# Substitutions in a nanobody designed against a bacterial CYTH domain protein

The target is a bacterial CYTH domain protein.

Target sequence: MEIERKFLLKGDDWRSRILSSIEIKQGYISDVPERTVRIRITQNKAWLTIKGTTKGIKREEFEFEICKADAEKMLVVFCDNNKIIKTRHIVKHQNRTWEIDEFEGKLKGLIIAETELESENEVIELPEWLGKEVSYDSRYFNSNLIKETFTDEGFS

Starting nanobody, numbered sequentially rather than by an antibody scheme: QVQLQESGGGLVQPGGSLRLSCAASGSTISDYIVGWYRQVPGKERELVATINVGGSKFFADSARGRFTISRGNAKNTVYLQMNNLKPEDTAVYYCWSYDIDGGGKDTWGQGTQVTVSS

Predicted starting complex, target first:
């Protein structure tokens, strides 16, 4: 079970707070909302992830580490036009970890902050560098972002 | 699943030094961002120092210049060397790790008490 909230960013003050960054390359074998199938490659690991339908800010999630060589091949064979490349930055605000994804390619300019919750009802203190919450906007699901182009005026 | 165990806390006089150890089991610590937090009763935990996978370090203003952080990968351990300790450094110190390359999960140790008192 994955429970998360997502926000746009306001300004650049979060950049001085970055603890670490990693490049993520991912692609979708299936982008069907009820059963997305994602291949993700990070620095030294690769993952197969299956997610169910989002209900509110929750969705079922099953994640399996897989061989990186296999994942590279699966991205080429099955995910041709369904790829995302992004840099994930880790920022702490008080006791909470924030993942700030800075997208590239067709999505260049899009930056999304995410944090995982233990329950839907968890109250969190929002850093001042967050902008609009987009948790409930399905256009910001990575599986839907593969279909988008981002510009200074938003999605096109 | 990584598990973290702190050690090295204790009672020390102002100006003294302590070295905290964070031993990891269940996974290789070099694959994680690792750091130290501290908590004074009645206050939230505050970040003290981190070391990322590539070896880059981050220090809170209160720690910069007095504390150092290092990784002993052969012993699967991260160390916090605390020098010139002050009464304000008295707290429970927690080891923390984050799996940036995988599941994106925080892990915390149980904490070790540091007391700086004359």
């Amino acid at each position: 079970m994955e429970i998360e909230r997502k926000f746009l960013l306001k300004g650049d003050d979060w950049r001085s707070r970055i603890l670490s960054s990693i490049e993520i390359k991912q692609g979708y074998i299936s982008d069907v909302p009820e059963r997305t199938v994602r291949i993700r490659i990070t620095q030294n690991k690769a993952w197969l992830t299956i997610k169910g339908t989002t209900k509110g800010i929750k969705r079922e999630e099953f994640e399996f580490e897989i061989c990186k060589a296999d994942a590279e091949k699966m991205l080429v064979v099955f995910c041709d036009n369904n790829k995302i490349i992004k840099t994930r930055h880790i920022v702490k605000h008080q006791n909470r970890t924030w993942e700030i994804d800075e997208f590239e390619g067709k999505l260049k300019g899009l930056i999304i902050a995410e944090t995982e919750l233990e329950s839907e009802n968890e109250v969190i203190e929002l850093p001042e560098w967050l902008g609009k919450e987009v948790s409930y906007d399905s256009r910001y699901f990575n599986s839907n972002l593969i279909k988008e182009t981002f510009t200074d005026e938003g999605f096109s | 699943q990584v598990q973290l165990q702190e050690s090295g806390g204790g009672l020390v006089q102002p100006g003294g030094s302590l070295r905290l150890s964070c031993a990891a089991s269940g996974s290789t610590i070099s694959d994680y961002i690792v750091g130290w937090y501290r908590q004074v009763p009645g206050k939230e935990r505050e970040l003290v120092a981190t070391i990322n996978v590539g070896g880059s370090k981050f220090f809170a203003d209160s720690a910069r210049g007095r504390f150092t952080i290092s990784r002993g990968n052969a012993k699967n351990t991260v160390y916090l060397q605390m020098n010139n300790l002050k009464p304000e450094d008295t707290a429970v110190y927690y080891c923390w790790s984050y799996d940036i390359d995988g599941g994106g999960k925080d892990t915390w140790g149980q904490g070790t008490q540091v007391t700086v008192s004359s």

All structures and binding outcomes here are computed predictions, with no experimental measurements behind them.

## 1. Trp96 to Phe and Asp101 to Glu

Both substitutions lie in the binder's CDR3. Trp96 rests against target Leu19 and Lys92, while Asp101 touches target Lys45 and hydrogen-bonds to Thr42, Gln43 and Trp47. In the prediction, this mutant looks like an improvement on the start, and it becomes the running best.

Phe96 keeps only the Lys92 contact, and binder Tyr37 now leans on target Gln94 and Asn95. Glu101 forms hydrogen bonds along the target loop from Thr42 to Lys45. Its extra reach may suit that loop, although either substitution could account for the gain.

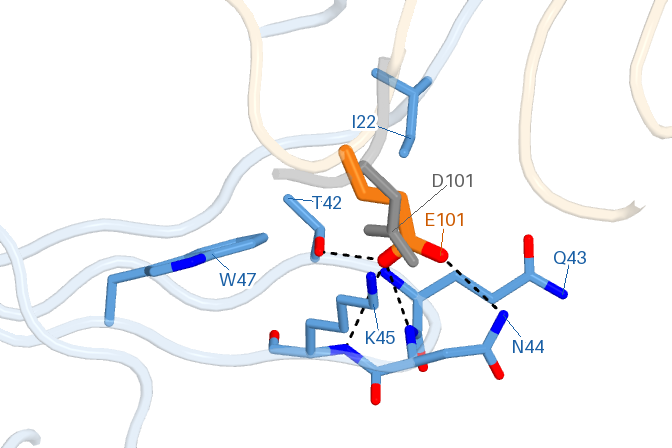
Asp101 to Glu, with the old side chain gray, the new one orange, and target Ile22, Thr42 through Lys45, and Trp47 blue. Dashes in these pictures mark polar contacts in a single prediction; only those that persist from model to model count as bonds in the text.

## 2. Asn52 to Tyr and Gly102 to Lys

Asn52 in CDR2 only grazes target Leu19 and Ser20, as Gly102 in CDR3 does target Trp47 and Glu63. Following these substitutions, predicted binding is reduced, and neither is kept.

Tyr52 meets Leu19 and Lys102 lies against Trp47, but binder Ile33 loses its hold on target Ser20 and Ile90. The added bulk may displace existing packing.

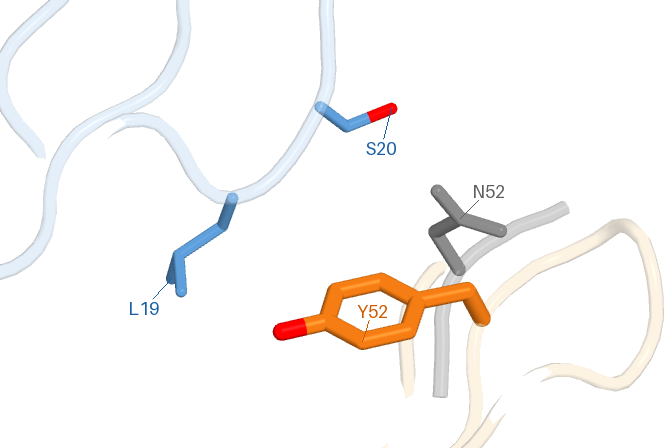
Asn52 to Tyr beside target Leu19 and Ser20.

## 3. Asn52 to Gln and Phe58 to Gly

In CDR2, Asn52 skims target Leu19 and Ser20, and Phe58 sits against Leu19. Modelled target engagement falls below that of the running best, so the mutant is dropped.

Gln52 hydrogen-bonds to Ser20 and the Leu19 backbone, whereas Gly58 makes no lasting contact. The new bonds may not repay the loss of a ring covering a hydrophobic side chain.

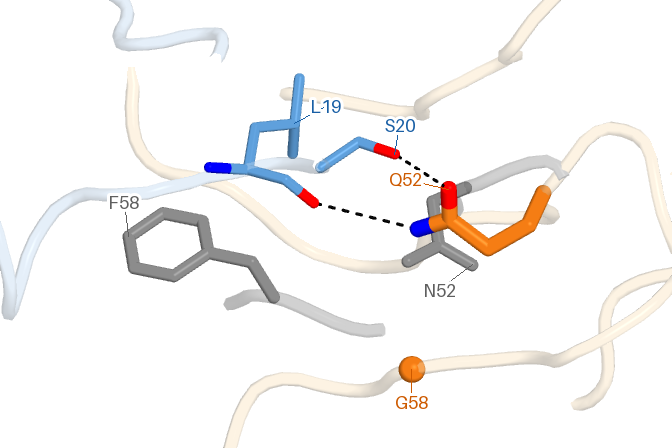
Asn52 to Gln and Phe58 to Gly, with target Leu19 and Ser20.

## 4. Tyr98 to Arg and Asp106 to Leu

In CDR3, Tyr98 lies across target Ile90, Thr97 and Glu99, hydrogen-bonding to the last. Asp106 forms a salt bridge with target Lys92 and a hydrogen bond with Thr97. The prediction classes this mutant as strongly affinity-reducing, and it is discarded.

No reliable bound arrangement emerges, so the new contacts are unknown. Removing an aromatic surface and a charge pair together plausibly undermines the center of the interface.

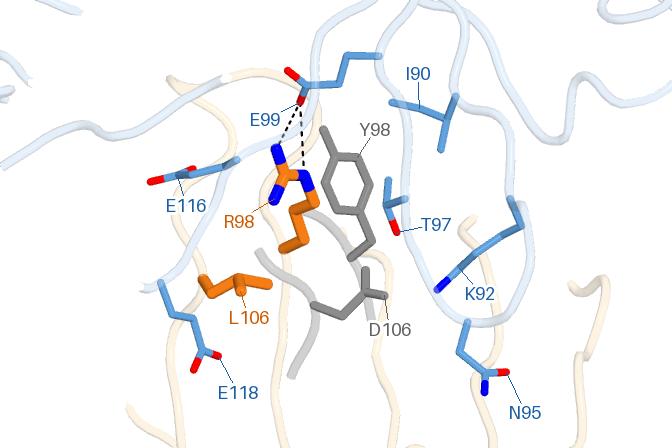
Tyr98 to Arg and Asp106 to Leu, with target residues including Ile90, Lys92, Thr97 and Glu99.

## 5. Ile33 to Leu

Ile33 in CDR1 contacts target Ser20 and Ile90. The leucine mutant looks like a step forward in predicted binding and becomes the running best.

Leu33 keeps Ile90 and trades Ser20 for target Leu19. Moving the branch point farther from the backbone seems to let a side chain of the same size span two hydrophobic residues.

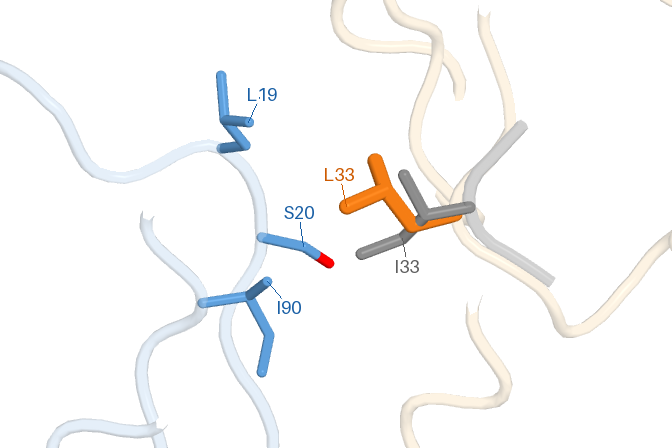
Ile33 to Leu near target Leu19, Ser20 and Ile90.

## 6. Phe58 to Asn and Ile100 to Val

Phe58 in CDR2 touches target Leu19, and Ile100 in CDR3 touches target Ser20, Ser21, Ile22 and Ile90. After these substitutions, computed binding is essentially unaltered, and the running best stands.

Asn58 still reaches Leu19, and Val100 gives up the serines but retains both isoleucines. Preserving these hydrophobic partners may be why the pair is tolerated.

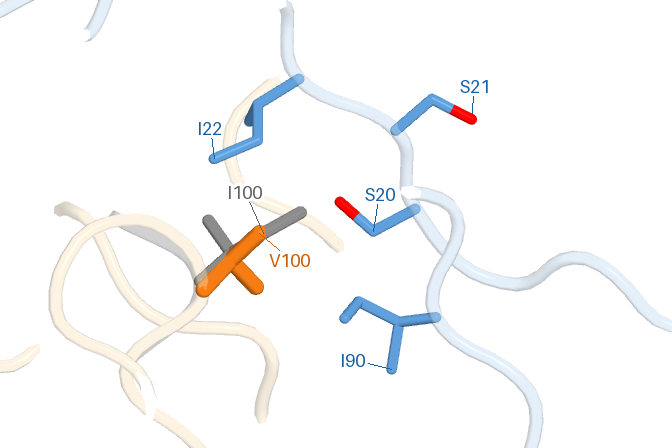
Ile100 to Val with target Ser20, Ser21, Ile22 and Ile90.

## 7. Leu33 to Val

Leu33 in CDR1 spans target Leu19 and Ile90. The predicted effect of valine is weaker target engagement, so leucine stays.

Val33 loses both contacts and merely brushes target Ser20, while binder Asn52 loses a hydrogen bond to the Leu19 backbone. Valine is probably too short. Since isoleucine also trails leucine, shape appears to matter as well as size.

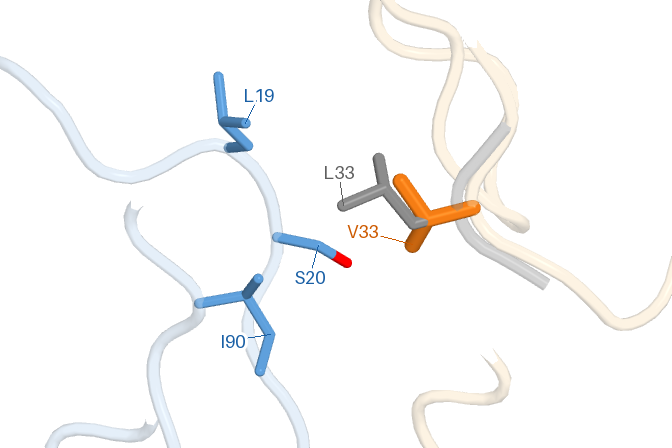
Leu33 to Val near target Leu19, Ser20 and Ile90.

## 8. Val53 to Ser and Ile100 to Val

Val53 in CDR2 has no persistent target contact, while Ile100 in CDR3 meets target Ser20, Ser21, Ile22 and Ile90. This mutant is predicted to be affinity-enhancing, and both substitutions are carried forward.

Ser53 also stays clear of the target. Val100 keeps Ile22 and Ile90, and binder Glu101 loses contact with target Ile22 and Lys45. These contacts do not explain the gain. Val100 also appears in the neutral mutant 6, so Ser53 may help indirectly, but neither is tested alone.

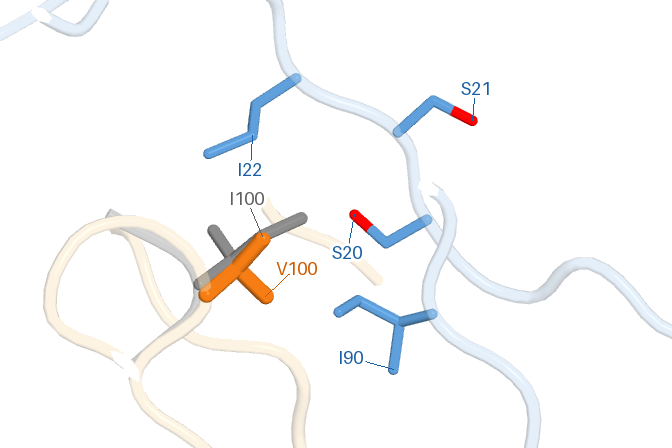
Ile100 to Val beside target Ser20, Ser21, Ile22 and Ile90.

## 9. Glu101 to Ala and Gly104 to Arg

In CDR3, Glu101 hydrogen-bonds to target Thr42, Gln43 and Asn44, and Gly104 lies just within reach of target Glu99 and Glu116. In the model this mutant looks like a step backward, and it is set aside.

Ala101 only touches Thr42, and Arg104 forms no salt bridge with either glutamate. The likely cost is the lost hydrogen bonding to the loop, which a methyl group cannot supply.

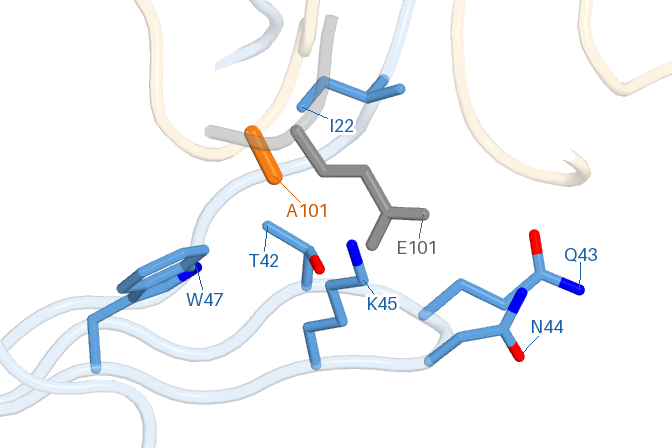
Glu101 to Ala with target Ile22, Thr42 through Lys45, and Trp47.

## 10. Phe96 to Leu and Gly104 to Thr

In CDR3, Phe96 presses against target Lys92, and Gly104 grazes target Glu99 and Glu116. Following these substitutions, binding is expected to weaken, and the running best is unchanged.

Leu96 scarcely reaches Lys92, and Thr104 finds no steady partner. In the binder framework, Tyr37 loses target Gln94 and Leu47 loses Lys92. A flat ring may support the lysine's hydrocarbon stem better, or the loop may need glycine's flexibility.

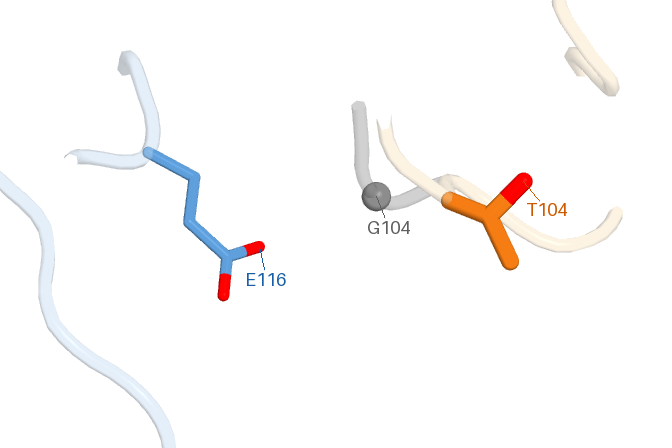
Gly104 to Thr near target Glu116.

## 11. Asn52 to His and Glu101 to Asp

Asn52 in CDR2 now hydrogen-bonds to the backbone of target Leu19 and touches Ser20. Glu101 in CDR3 bonds to target Thr42, Gln43 and Asn44. Predicted target engagement drops far below that of the running best, and neither substitution is kept.

His52 retains Ser20 but loses the backbone bond. Asp101 still bonds to Thr42 and Asn44 and touches target Lys45, yet misses Gln43. Both positions thus lose a bond to the target backbone, which may contribute to the large decline.

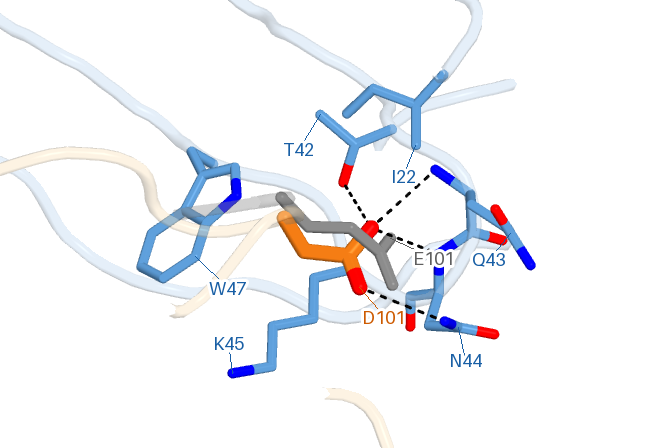
Glu101 to Asp with target Ile22, Thr42 through Lys45, and Trp47.

## 12. Lys105 to His

Lys105 in CDR3 lies along target Glu116 and Glu118, forming a salt bridge with the latter. The histidine mutant looks about even with the running best in predicted binding and is not adopted.

His105 touches both glutamates, adds target Leu117 and hydrogen-bonds to Glu118. These contacts may offset the lost salt bridge.

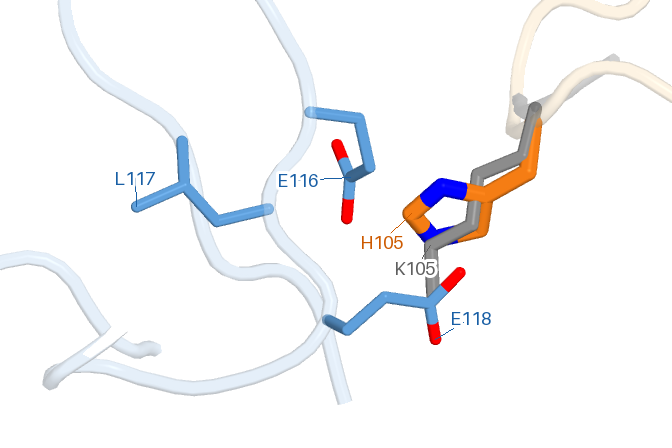
Lys105 to His with target Glu116, Leu117 and Glu118.

## 13. Tyr98 to Thr and Gly104 to Glu

In CDR3, Tyr98 covers target Ile90 and Thr97 and hydrogen-bonds to Glu99, while Gly104 skims target Glu99 and Glu116. With these substitutions, computed binding is reduced, so both are dropped.

Thr98 hydrogen-bonds to target Lys92 but reproduces none of the tyrosine's contacts. Glu104 sits near the like charge of target Glu63. Lost packing and repulsion could both contribute.

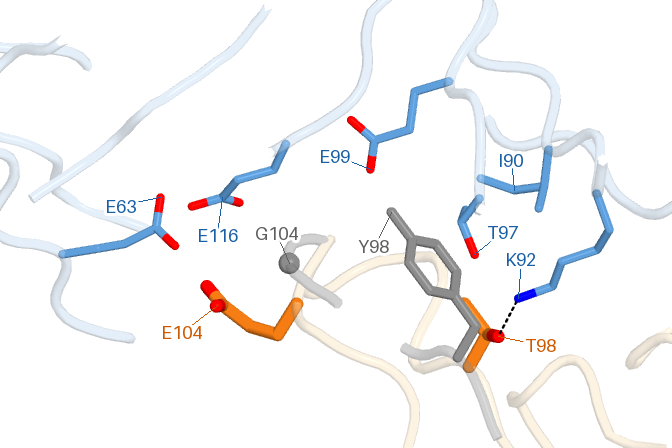
Tyr98 to Thr and Gly104 to Glu, with target Glu63, Ile90, Lys92, Thr97, Glu99 and Glu116.

## 14. Thr50 to Lys and Phe58 to Tyr

Both CDR2 residues face target Leu19, which Thr50 touches lightly and Phe58 more fully. The prediction classes this mutant as sharply affinity-reducing, and it is discarded.

Lys50 hydrogen-bonds to the Leu19 backbone, but Tyr58 has no stable contact. Binder Leu33 loses target Ile90, and binder Tyr37 loses target Gln94. A long, charged side chain may disrupt this hydrophobic patch, though the added hydroxyl could share the blame.

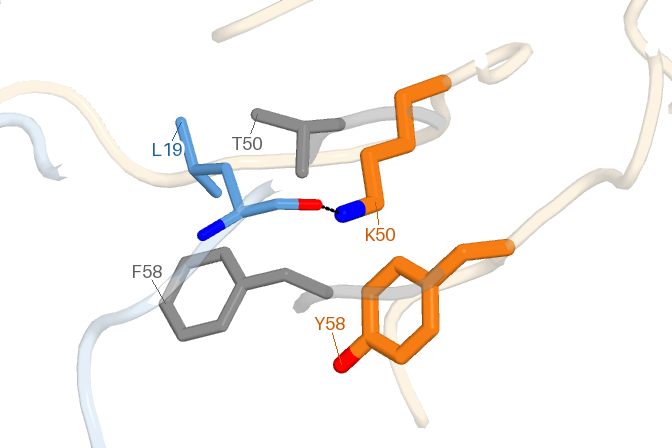
Thr50 to Lys and Phe58 to Tyr beside target Leu19.

## 15. Thr50 to Met

Thr50 in CDR2 makes only glancing contact with target Leu19. The modelled effect of methionine is reduced target engagement, so threonine stays.

Met50 reaches target Leu19 and Lys92, but binder Leu33, Tyr37 and Leu47 lose their packing against target Ile90, Gln94 and Lys92, respectively. As with lysine, a long side chain here seems to unsettle its neighbors.

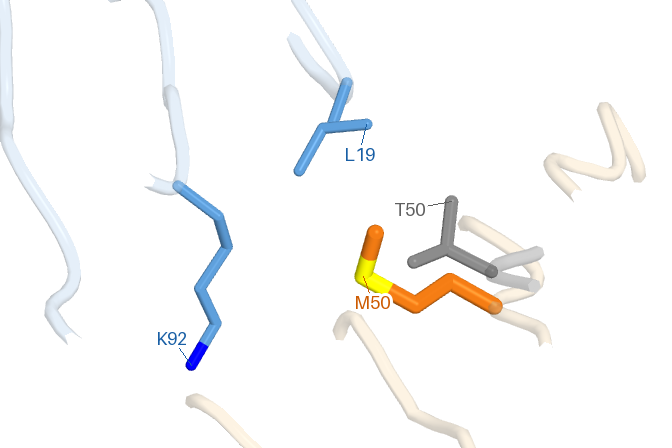
Thr50 to Met with target Leu19 and Lys92.

## The resulting design

Mutant 8 is the best overall and is predicted to bind far better than the start. It carries Ile33 to Leu, Val53 to Ser, Trp96 to Phe, Ile100 to Val and Asp101 to Glu.

Final sequence: QVQLQESGGGLVQPGGSLRLSCAASGSTISDYLVGWYRQVPGKERELVATINSGGSKFFADSARGRFTISRGNAKNTVYLQMNNLKPEDTAVYYCFSYDVEGGGKDTWGQGTQVTVSS

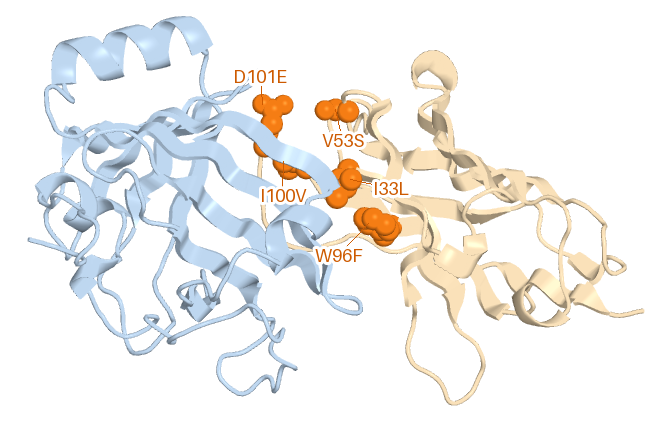
The final complex, with the target pale blue, the binder pale orange and the substituted side chains as orange spheres.

## What this target wants from a binder

The predictions favor closely fitted hydrophobic side chains over target Leu19, Ile22 and Ile90. Binder Leu33 has the clearest support, accompanied by Val100 and Phe58, although position 58 tolerates asparagine in one pairing. Around target Lys92, Thr97 and Glu99, they favor the binder's aromatic Phe96 and Tyr98 and acidic Asp106, with framework Tyr37, Leu47 and Trp108 alongside.

The favored polar contacts join binder Glu101 to the target loop from Thr42 to Asn44, and binder Asn52 to the backbone of target Leu19. Either lysine or histidine at binder position 105 suits target Glu118.

The predictions argue against valine at binder position 33, long side chains at 50 and, less certainly because the evidence comes from paired substitutions, rings at 52, shorter residues at 101, and replacing Tyr98 or Gly104. They generally disfavor new contacts that come at the expense of established packing.